Editing a minibinder against a Microgenomates phosphoesterase

The starting design is a 73-residue minibinder that lays two helices and their connecting loop against a phosphoesterase from the Microgenomates group, possibly a single domain of that protein. All structures and binding outcomes here are computed predictions, not measurements.

The target sequence is MKVLVISDTHGNINMIRHVLGFAKSQNMEAIFHCGDFSTAQDVSEVLRAGLPLYAITGNADEARYNDIWNLLTSNSATACAPDILEFTLDGKKIVMVHQPGKVREQIASGEYDAVFHGHLHLGARVEYYDQTLVVNPGALGNTTKPSFAVYDTVTNSAELIEIPL

The starting binder is MSRKEKIRKILEARLEELFGQMAELTDEYYKVFRLMLTPAQETFDKVEKYFQRQGIKLEKKQFKVMRQLRALN

Folding the sequences together gives this model.
């Protein structure tokens, strides 16, 4: 199964629409959002894809938290948590967190297949810690190098895709 | 070479340098992250915030150069 992995959209609706168009063209089957929607419109735009959504909130979501959270929890195809979301998808044990320092023990344990985290104002990266995949998809909004990732559950691998400005 | 073309090349080189600095900062973060998987959470939180602050500073510099490049059009 192929999954669209995005983060830190910060109200950039046009960029969200762009990557959702790509996801549709590639027949992707789910969306991961690693936090920092910043606005309820980001959430509603992601939900329009009609795909299962796995989401957490980030620091930039605090100002509009109730609006963001209410939309995330109003959809039955959405799995969400405010800080750390652990789930299984296509047989892969996954943890999603905005700040990866909070799941260092989960990574060290070797019990998880993949970890997805927020942009952190750093560069996008795909790393392996033994067998555990760790992905920073980068940011779609408020960034000089917009990027996202495509996660493949079959191979437990991810590809970073930069969007030219 | 025109003055505009010379300025553009200087700005493009500066932007490339700033992207390189971000890549190095990012490499350092994940290196430290790998080394500190088991230390106390409070200690790593300070380290992570340090890298975030440095990343923010680099992003601001990158945005400034990008605005200058856009102004040449």
């Amino acid at each position: 199964m192929k999954v669209l992995v995005i983060s830190d959209t910060h109200g950039n609706i046009n960029m969200i629409r762009h990557v959702l168009g790509f996801a549709k063209s590639q027949n992707m089957e789910a969306i991961f959002h690693c936090g920092d929607f910043s606005t309820a419109q980001d959430v509603s735009e992601v939900l329009r894809a009609g795909l299962p959504l796995y989401a957490i909130t980030g620091n930039a979501d605090e100002a509009r938290y109730n609006d963001i959270w209410n939309l995330l929890t109003s959809n039955s195809a959405t799995a969400c948590a405010p800080d750390i979301l652990e789930f299984t998808l296509d047989g892969k044990k996954i943890v999603m967190v905005h700040q990866p320092g909070k799941v260092r023990e989960q990574i060290a344990s070797g019990e998880y297949d993949a970890v997805f985290h927020g942009h952190l104002h750093l560069g996008a990266r795909v790393e392996y810690y033994d067998q555990t995949l760790v992905v920073n998809p980068g940011a779609l909004g408020n960034t000089t190098k917009p990027s996202f990732a495509v996660y493949d559950t079959v191979t437990n691998s991810a590809e970073l895709i930069e969007i030219p400005l | 070479m025109s003055r505009k073309e010379k300025i553009r090349k200087i700005l493009e080189a500066r932007l490339e340098e700033l992207f390189g600095q971000m890549a190095e900062l990012t490499d350092e973060y994940y290196k430290v992250f790998r080394l500190m998987l088991t230390p106390a959470q409070e200690t790593f939180d300070k380290v992570e915030k340090y890298f975030q602050r440095q990343g923010i500073k680099l992003e601001k510099k990158q945005f400034k150069v990008m605005r200058q490049l856009r102004a040449l059009n």

The binder's first helix runs from the target loop around Thr144, past Leu122, to strands carrying Arg125, Glu127 and Tyr129. Its connecting loop meets the target helix at Arg104, and its second helix returns past His121 to Thr144. Throughout, residues numbered 99 and above belong to the target, and lower numbers to the binder. Each design is built on the current lead, the best so far, and compared with it.

1. What do Phe19Asp, Gln21Glu and Phe63Asn do to binding? They are predicted to weaken it. Phe19 and Phe63, one on each helix, both lie against the target loop around Thr144. Asp19 hydrogen bonds to Thr144 and touches Leu122 but leaves Lys145, while Asn63 finds no lasting partner. Position 21 is off the interface before and after. Stripping both rings from this loop probably costs more than the new bond returns.

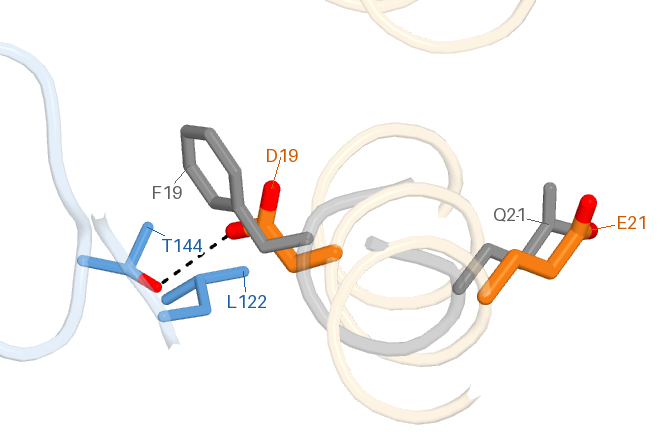
Phe19Asp and Gln21Glu, old binder overlaid on the new pose, with old side chains gray, new ones orange and target Leu122 and Thr144 blue. Here and below, any dashes link polar atoms that lie close in one sampled model; a bond that most other predictions lack is treated as absent in the text.

2. Does a design with Asp27Ala and Phe33Leu bind more poorly than the current lead? Yes, far more poorly, by prediction. In the first helix, Asp27 forms a salt bridge with target Arg125, and Phe33 nestles among Pro100, Arg104, Ile107 and Tyr129. The edits remove a charge and shrink a hydrophobic side chain. The design has no reliable placement on the target, so its contacts cannot tell us which change matters.

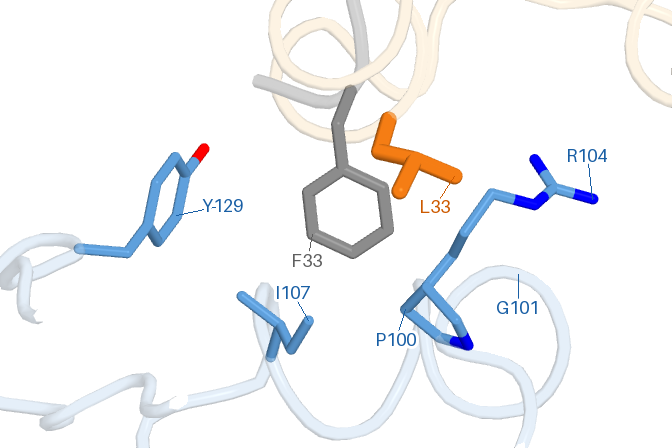
Phe33Leu with target Pro100, Gly101, Arg104, Ile107 and Tyr129.

3. Suppose we make Leu37Ala and Gln62Glu: is the binder poorer? Yes, predicted binding is much poorer, and its position becomes uncertain. From the connecting loop, Leu37 covers target Arg104, Ile107, Ala108 and Tyr129, a reach alanine lacks. In the second helix, Gln62 hydrogen bonds to Thr144, and glutamate replaces its neutral amide with a charge. Either change could be responsible.

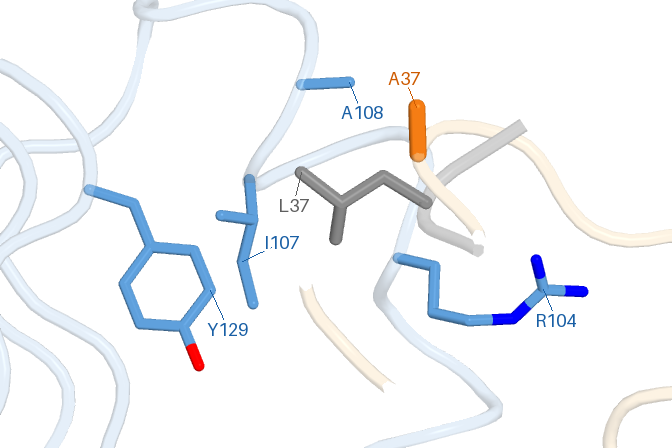
Leu37Ala, overlaid on the earlier design's pose, with target Arg104, Ile107, Ala108 and Tyr129.

4. Consider Asp27Glu with Phe33Met: do they raise, lower or preserve binding? They lower it sharply in the prediction, leaving no dependable pose. Glutamate keeps the charge that pairs with target Arg125 but carries it farther out, and methionine puts a flexible chain where the ring meets Pro100 and Ile107. Preserving charge and hydrophobicity appears not to be enough here.

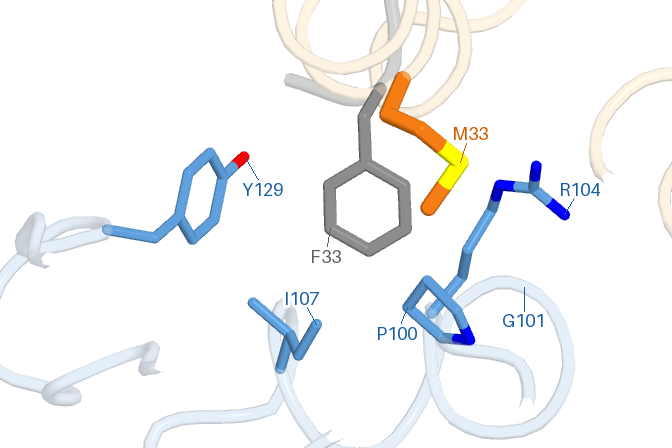
Phe33Met with target Pro100, Gly101, Arg104, Ile107 and Tyr129.

5. Are Met22Arg, Arg34Lys and Phe51Tyr likely to improve, impair or maintain binding? They are expected to impair it severely. Arg22 still touches target Leu122 but brings a charge to that greasy side chain. Lys34 keeps Arg34's contact with Tyr129 while losing the Glu127 salt bridge and the hydrogen bond to Tyr128's backbone. Tyr51 gives up Phe51's faint contact with Leu122. Binder Leu25 and Tyr29 also leave Leu122, although Phe19 reaches it, so disturbed packing there may contribute.

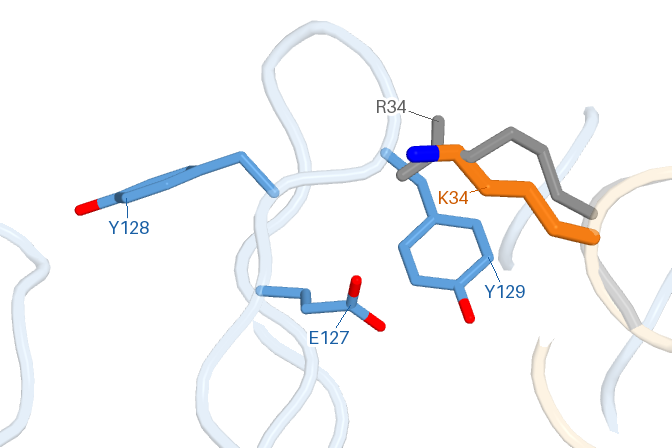
Arg34Lys with target Glu127, Tyr128 and Tyr129.

6. What follows from Phe19Leu, Phe33Ala and Phe63Tyr? Computed binding becomes far weaker, with no settled arrangement. Alanine removes the ring between the target helix and Tyr129. At the Thr144 loop, Leu19 replaces a flat ring with a branched chain, and Tyr63 adds a hydroxyl. The hole at 33 is a plausible cause, but the three edits cannot be separated.

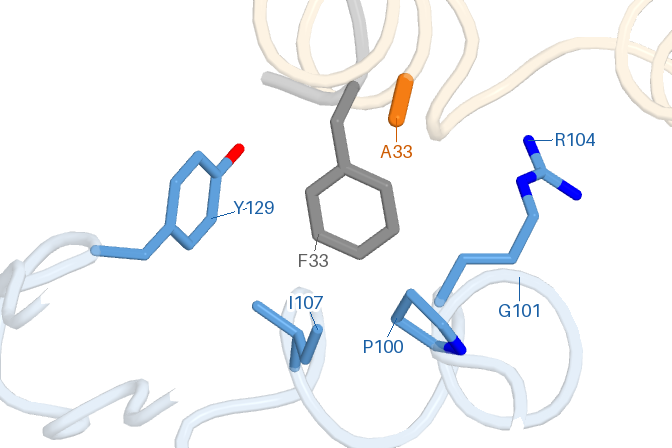
Phe33Ala with target Pro100, Gly101, Arg104, Ile107 and Tyr129.

7. Is the binder worse off with Phe19His and Phe33Leu? No, it is predicted to bind more strongly. His19 stays against target Lys145 and adds a hydrogen bond to Thr144, which suggests that a polar ring suits this polar loop. Leu33 keeps Arg104 and Tyr129 but lets go of Pro100 and Ile107, and binder Met22 gains His121. Phe33Leu also appeared in design 2, so its effect seems to depend on its company. Both edits enter the current lead.

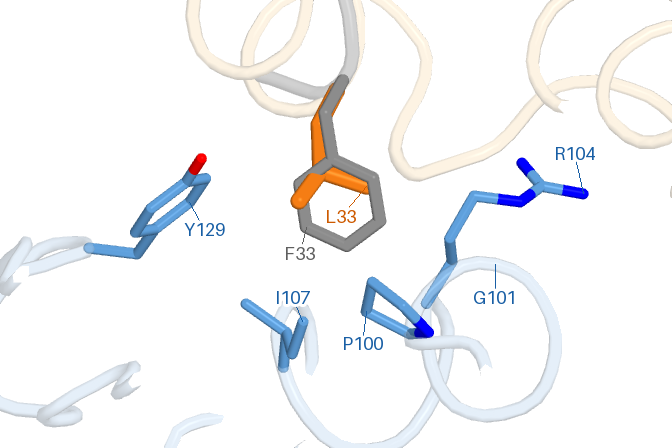
Phe33Leu with target Pro100, Gly101, Arg104, Ile107 and Tyr129.

8. Suppose we add Asp27Glu and Tyr30His: does binding suffer? Yes, heavily in the prediction, and no trustworthy pose emerges. Tyr30 lies across the target strands, touching Arg125 and Glu127 and hydrogen bonding to His117 and Asn136. Histidine is shorter and probably cannot reach the same partners. The lengthened acid facing Arg125 may share the blame.

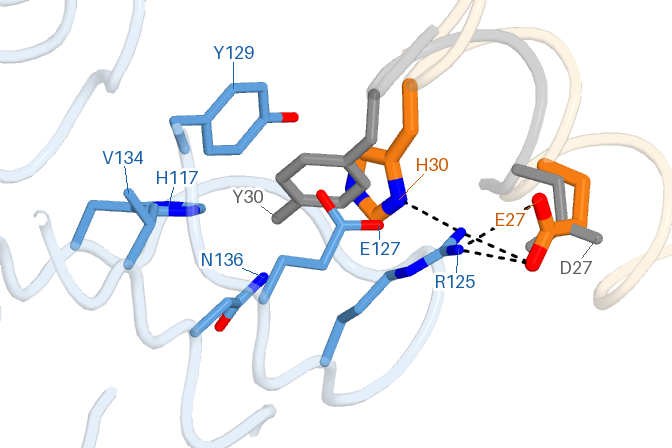
Tyr30His and Asp27Glu with target His117, Arg125, Glu127, Tyr129, Val134 and Asn136.

9. Take Leu25Phe, Asp27Glu and Phe63Met: which way does binding move? Modelled binding falls steeply, and the binder's placement is unresolved. Phe25 adds bulk where leucine meets target Leu122, and Met63 removes the ring lying along Asn142, Thr143 and Thr144. Glu27, opposite Arg125, again turns up in a much weaker design, which is suspicious, though it is never tested alone.

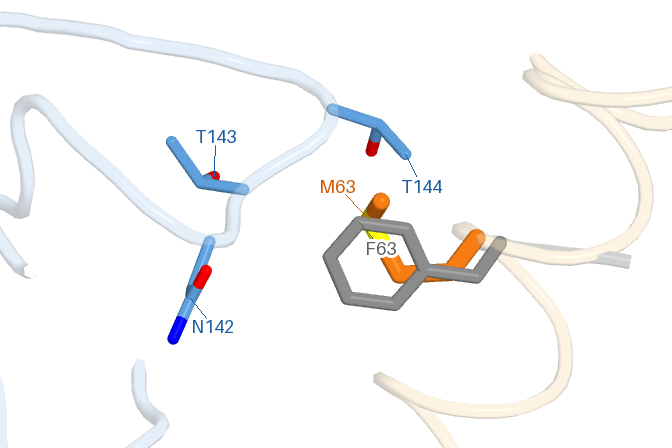
Phe63Met, overlaid on the earlier design's pose, with target Asn142, Thr143 and Thr144.

10. Would you expect Arg34Gly and Leu37Gln to help, hurt or change nothing? They are predicted to help. Gly34 loses the salt bridge to target Glu127 and the bond to Tyr128, and only grazes Tyr129. Gln37 gives up leucine's contacts with Tyr129 and the target helix. Binder Leu33 picks up Pro100 and Met36 picks up Ala108, but these modest additions do not really explain the gain. Both edits are carried forward.

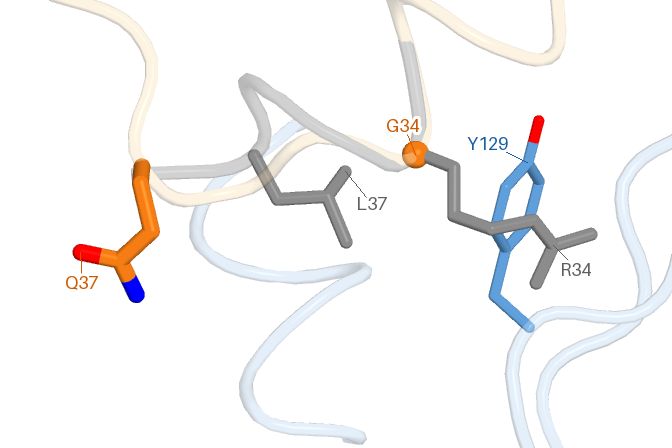
Leu37Gln and Arg34Gly, old binder overlaid on the new pose, with target Tyr129.

11. What is the consequence of Phe51Trp, Glu59Lys and Met66Gln, all in the second helix? Predicted binding becomes weaker. Glu59 hydrogen bonds to target His119 and His121; lysine keeps His121 but trades His119 for the backbone of Asn142. Trp51 only brushes Leu122, as phenylalanine did, and Gln66 still rests against Thr144. Binder Gln52 also loses a hydrogen bond to Gln99. The charge reversal beside the histidines is a reasonable suspect.

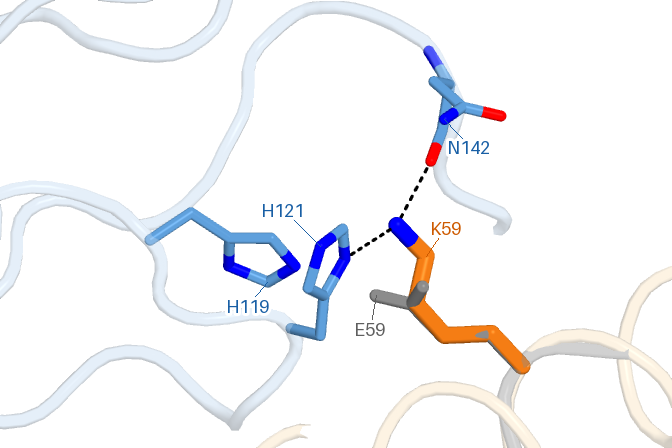
Glu59Lys with target His119, His121 and Asn142.

12. Do Asp27Tyr and Glu59Gln leave the binder behind the current lead? Yes, far behind in predicted binding, with no well-defined pose. Tyrosine puts a bulky ring in place of the salt bridge to target Arg125. Glutamine keeps glutamate's shape but not its charge, which could weaken the bonds to His119 and His121. Crowding, lost charge or both may be at work.

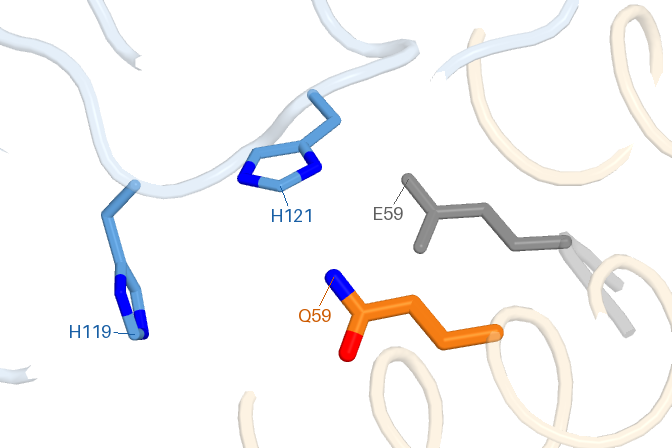
Glu59Gln with target His119 and His121.

13. Suppose His19Glu, Thr38Asp and Glu59Ser are present: is this a poorer binder? Yes, a much poorer one by prediction, and it cannot be placed with any certainty. Glu19 removes the ring beside target Thr144 and Lys145. Asp38 replaces a loop threonine that hydrogen bonds to Arg104, and Ser59 is probably too short to span the histidines. Adding acids near lysine and arginine does not rescue this combination.

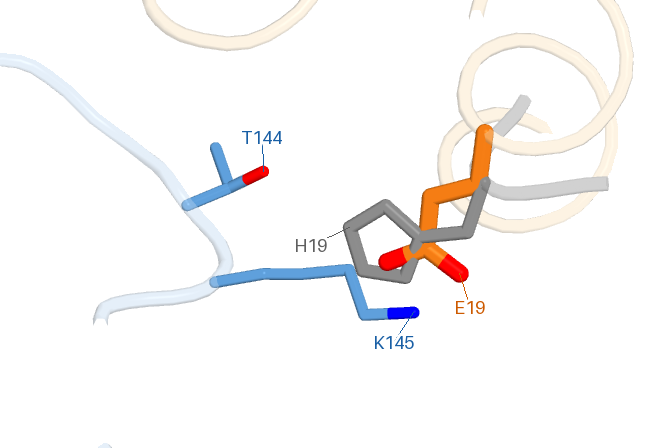
His19Glu with target Thr144 and Lys145.

14. Consider Leu33Phe with Gln62Met: does binding rise, fall or hold? It falls a long way in the prediction, without a convincing pose. Methionine cannot reproduce Gln62's side-chain hydrogen bonding at target Thr144. Phenylalanine returns a ring to the space beside Pro100, Arg104 and Tyr129. It fitted in the starting design, so the lost bond or the altered neighbors at 34 and 37 may be the problem.

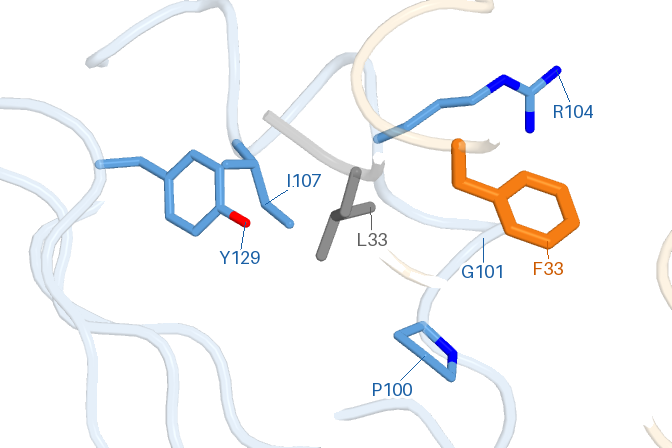
Leu33Phe with target Pro100, Gly101, Arg104, Ile107 and Tyr129.

15. Should Thr26Ile and Tyr30Glu improve, impair or maintain binding? They are expected to impair it badly, leaving the docking in doubt. Thr26 hydrogen bonds to the backbone of target Gly123, and isoleucine has no hydroxyl to offer. Glu30 removes the ring that reaches His117 and Asn136 and sets a negative charge near Glu127. Both changes plausibly loosen the middle of the first helix from the target.

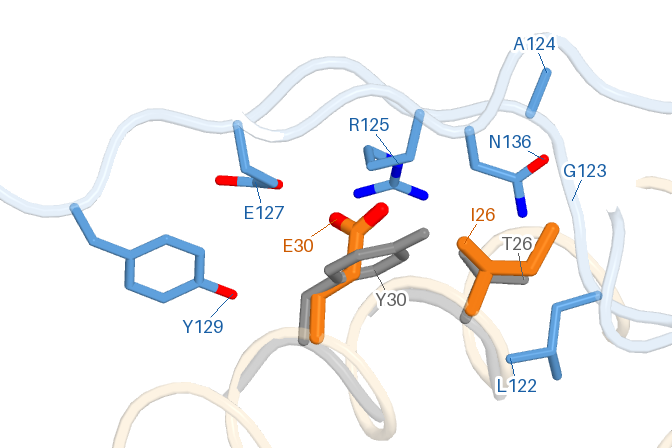
Tyr30Glu and Thr26Ile, overlaid on the earlier design's pose, with target Leu122, Gly123, Arg125, Glu127 and Asn136 among the residues drawn.

16. What do Asp27Ala, Gln37Leu and Pro39Ala mean for binding? It is predicted to become stronger. The restored Leu37 covers target Arg104, Ile107 and Ala108, and its backbone bonds to Arg104. Ala39 keeps proline's backbone bond to that arginine, and binder Gln41 gains a bond to it too. Ala27 barely reaches Arg125, so the salt bridge is dispensable in this setting. The renewed grip on the target helix may drive the gain, though no edit is isolated. All three are kept.

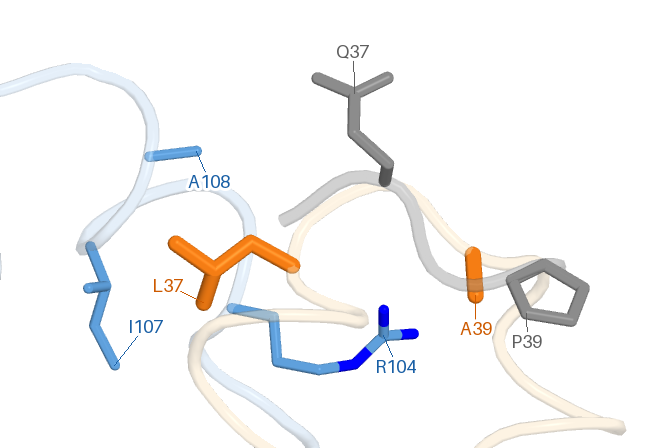
Gln37Leu and Pro39Ala, old binder overlaid on the new pose, with target Arg104, Ile107 and Ala108.

Design 16 is the best overall, with a confidently modelled interface and far better predicted binding than the start. Its net edits are Phe19His, Asp27Ala, Phe33Leu, Arg34Gly and Pro39Ala. Asp27Ala and Phe33Leu together fared very badly in design 2, a reminder of how much the surrounding sequence can matter.

The final binder is MSRKEKIRKILEARLEELHGQMAELTAEYYKVLGLMLTAAQETFDKVEKYFQRQGIKLEKKQFKVMRQLRALN

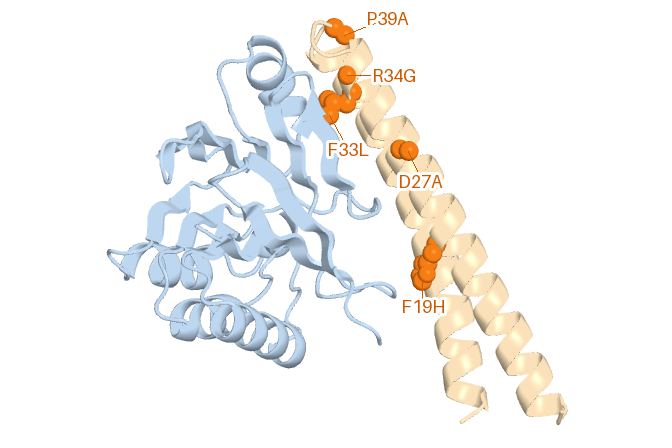
The whole final complex, target pale blue and binder pale orange, with side chains that differ from the start as orange spheres.

So what does this target want? Since the edits always come in groups, these preferences are inferences. Along the binder's first helix, the predictions favor a polar ring at 19 for target Thr144 and Lys145, hydrophobic Met22 and Leu25 around Leu122, a hydroxyl at 26 for Gly123, and tyrosine at 30 for His117 and Asn136. Leucines at 33 and 37 meet the region around Arg104, which also bonds to the binder's loop backbone and Gln41. Along the second helix, they favor an acid at 59 beside His121, an amide at 62 for Thr144, and phenylalanine at 63 against the same loop.

The predictions do not require the starting salt bridges, since the best design has alanine at 27 and glycine at 34. They lean against acids at 19, arginine at 22, glutamate or tyrosine at 27, and replacing Tyr30, Glu59, Gln62 or Phe63, all changes found only in designs with weaker predicted binding.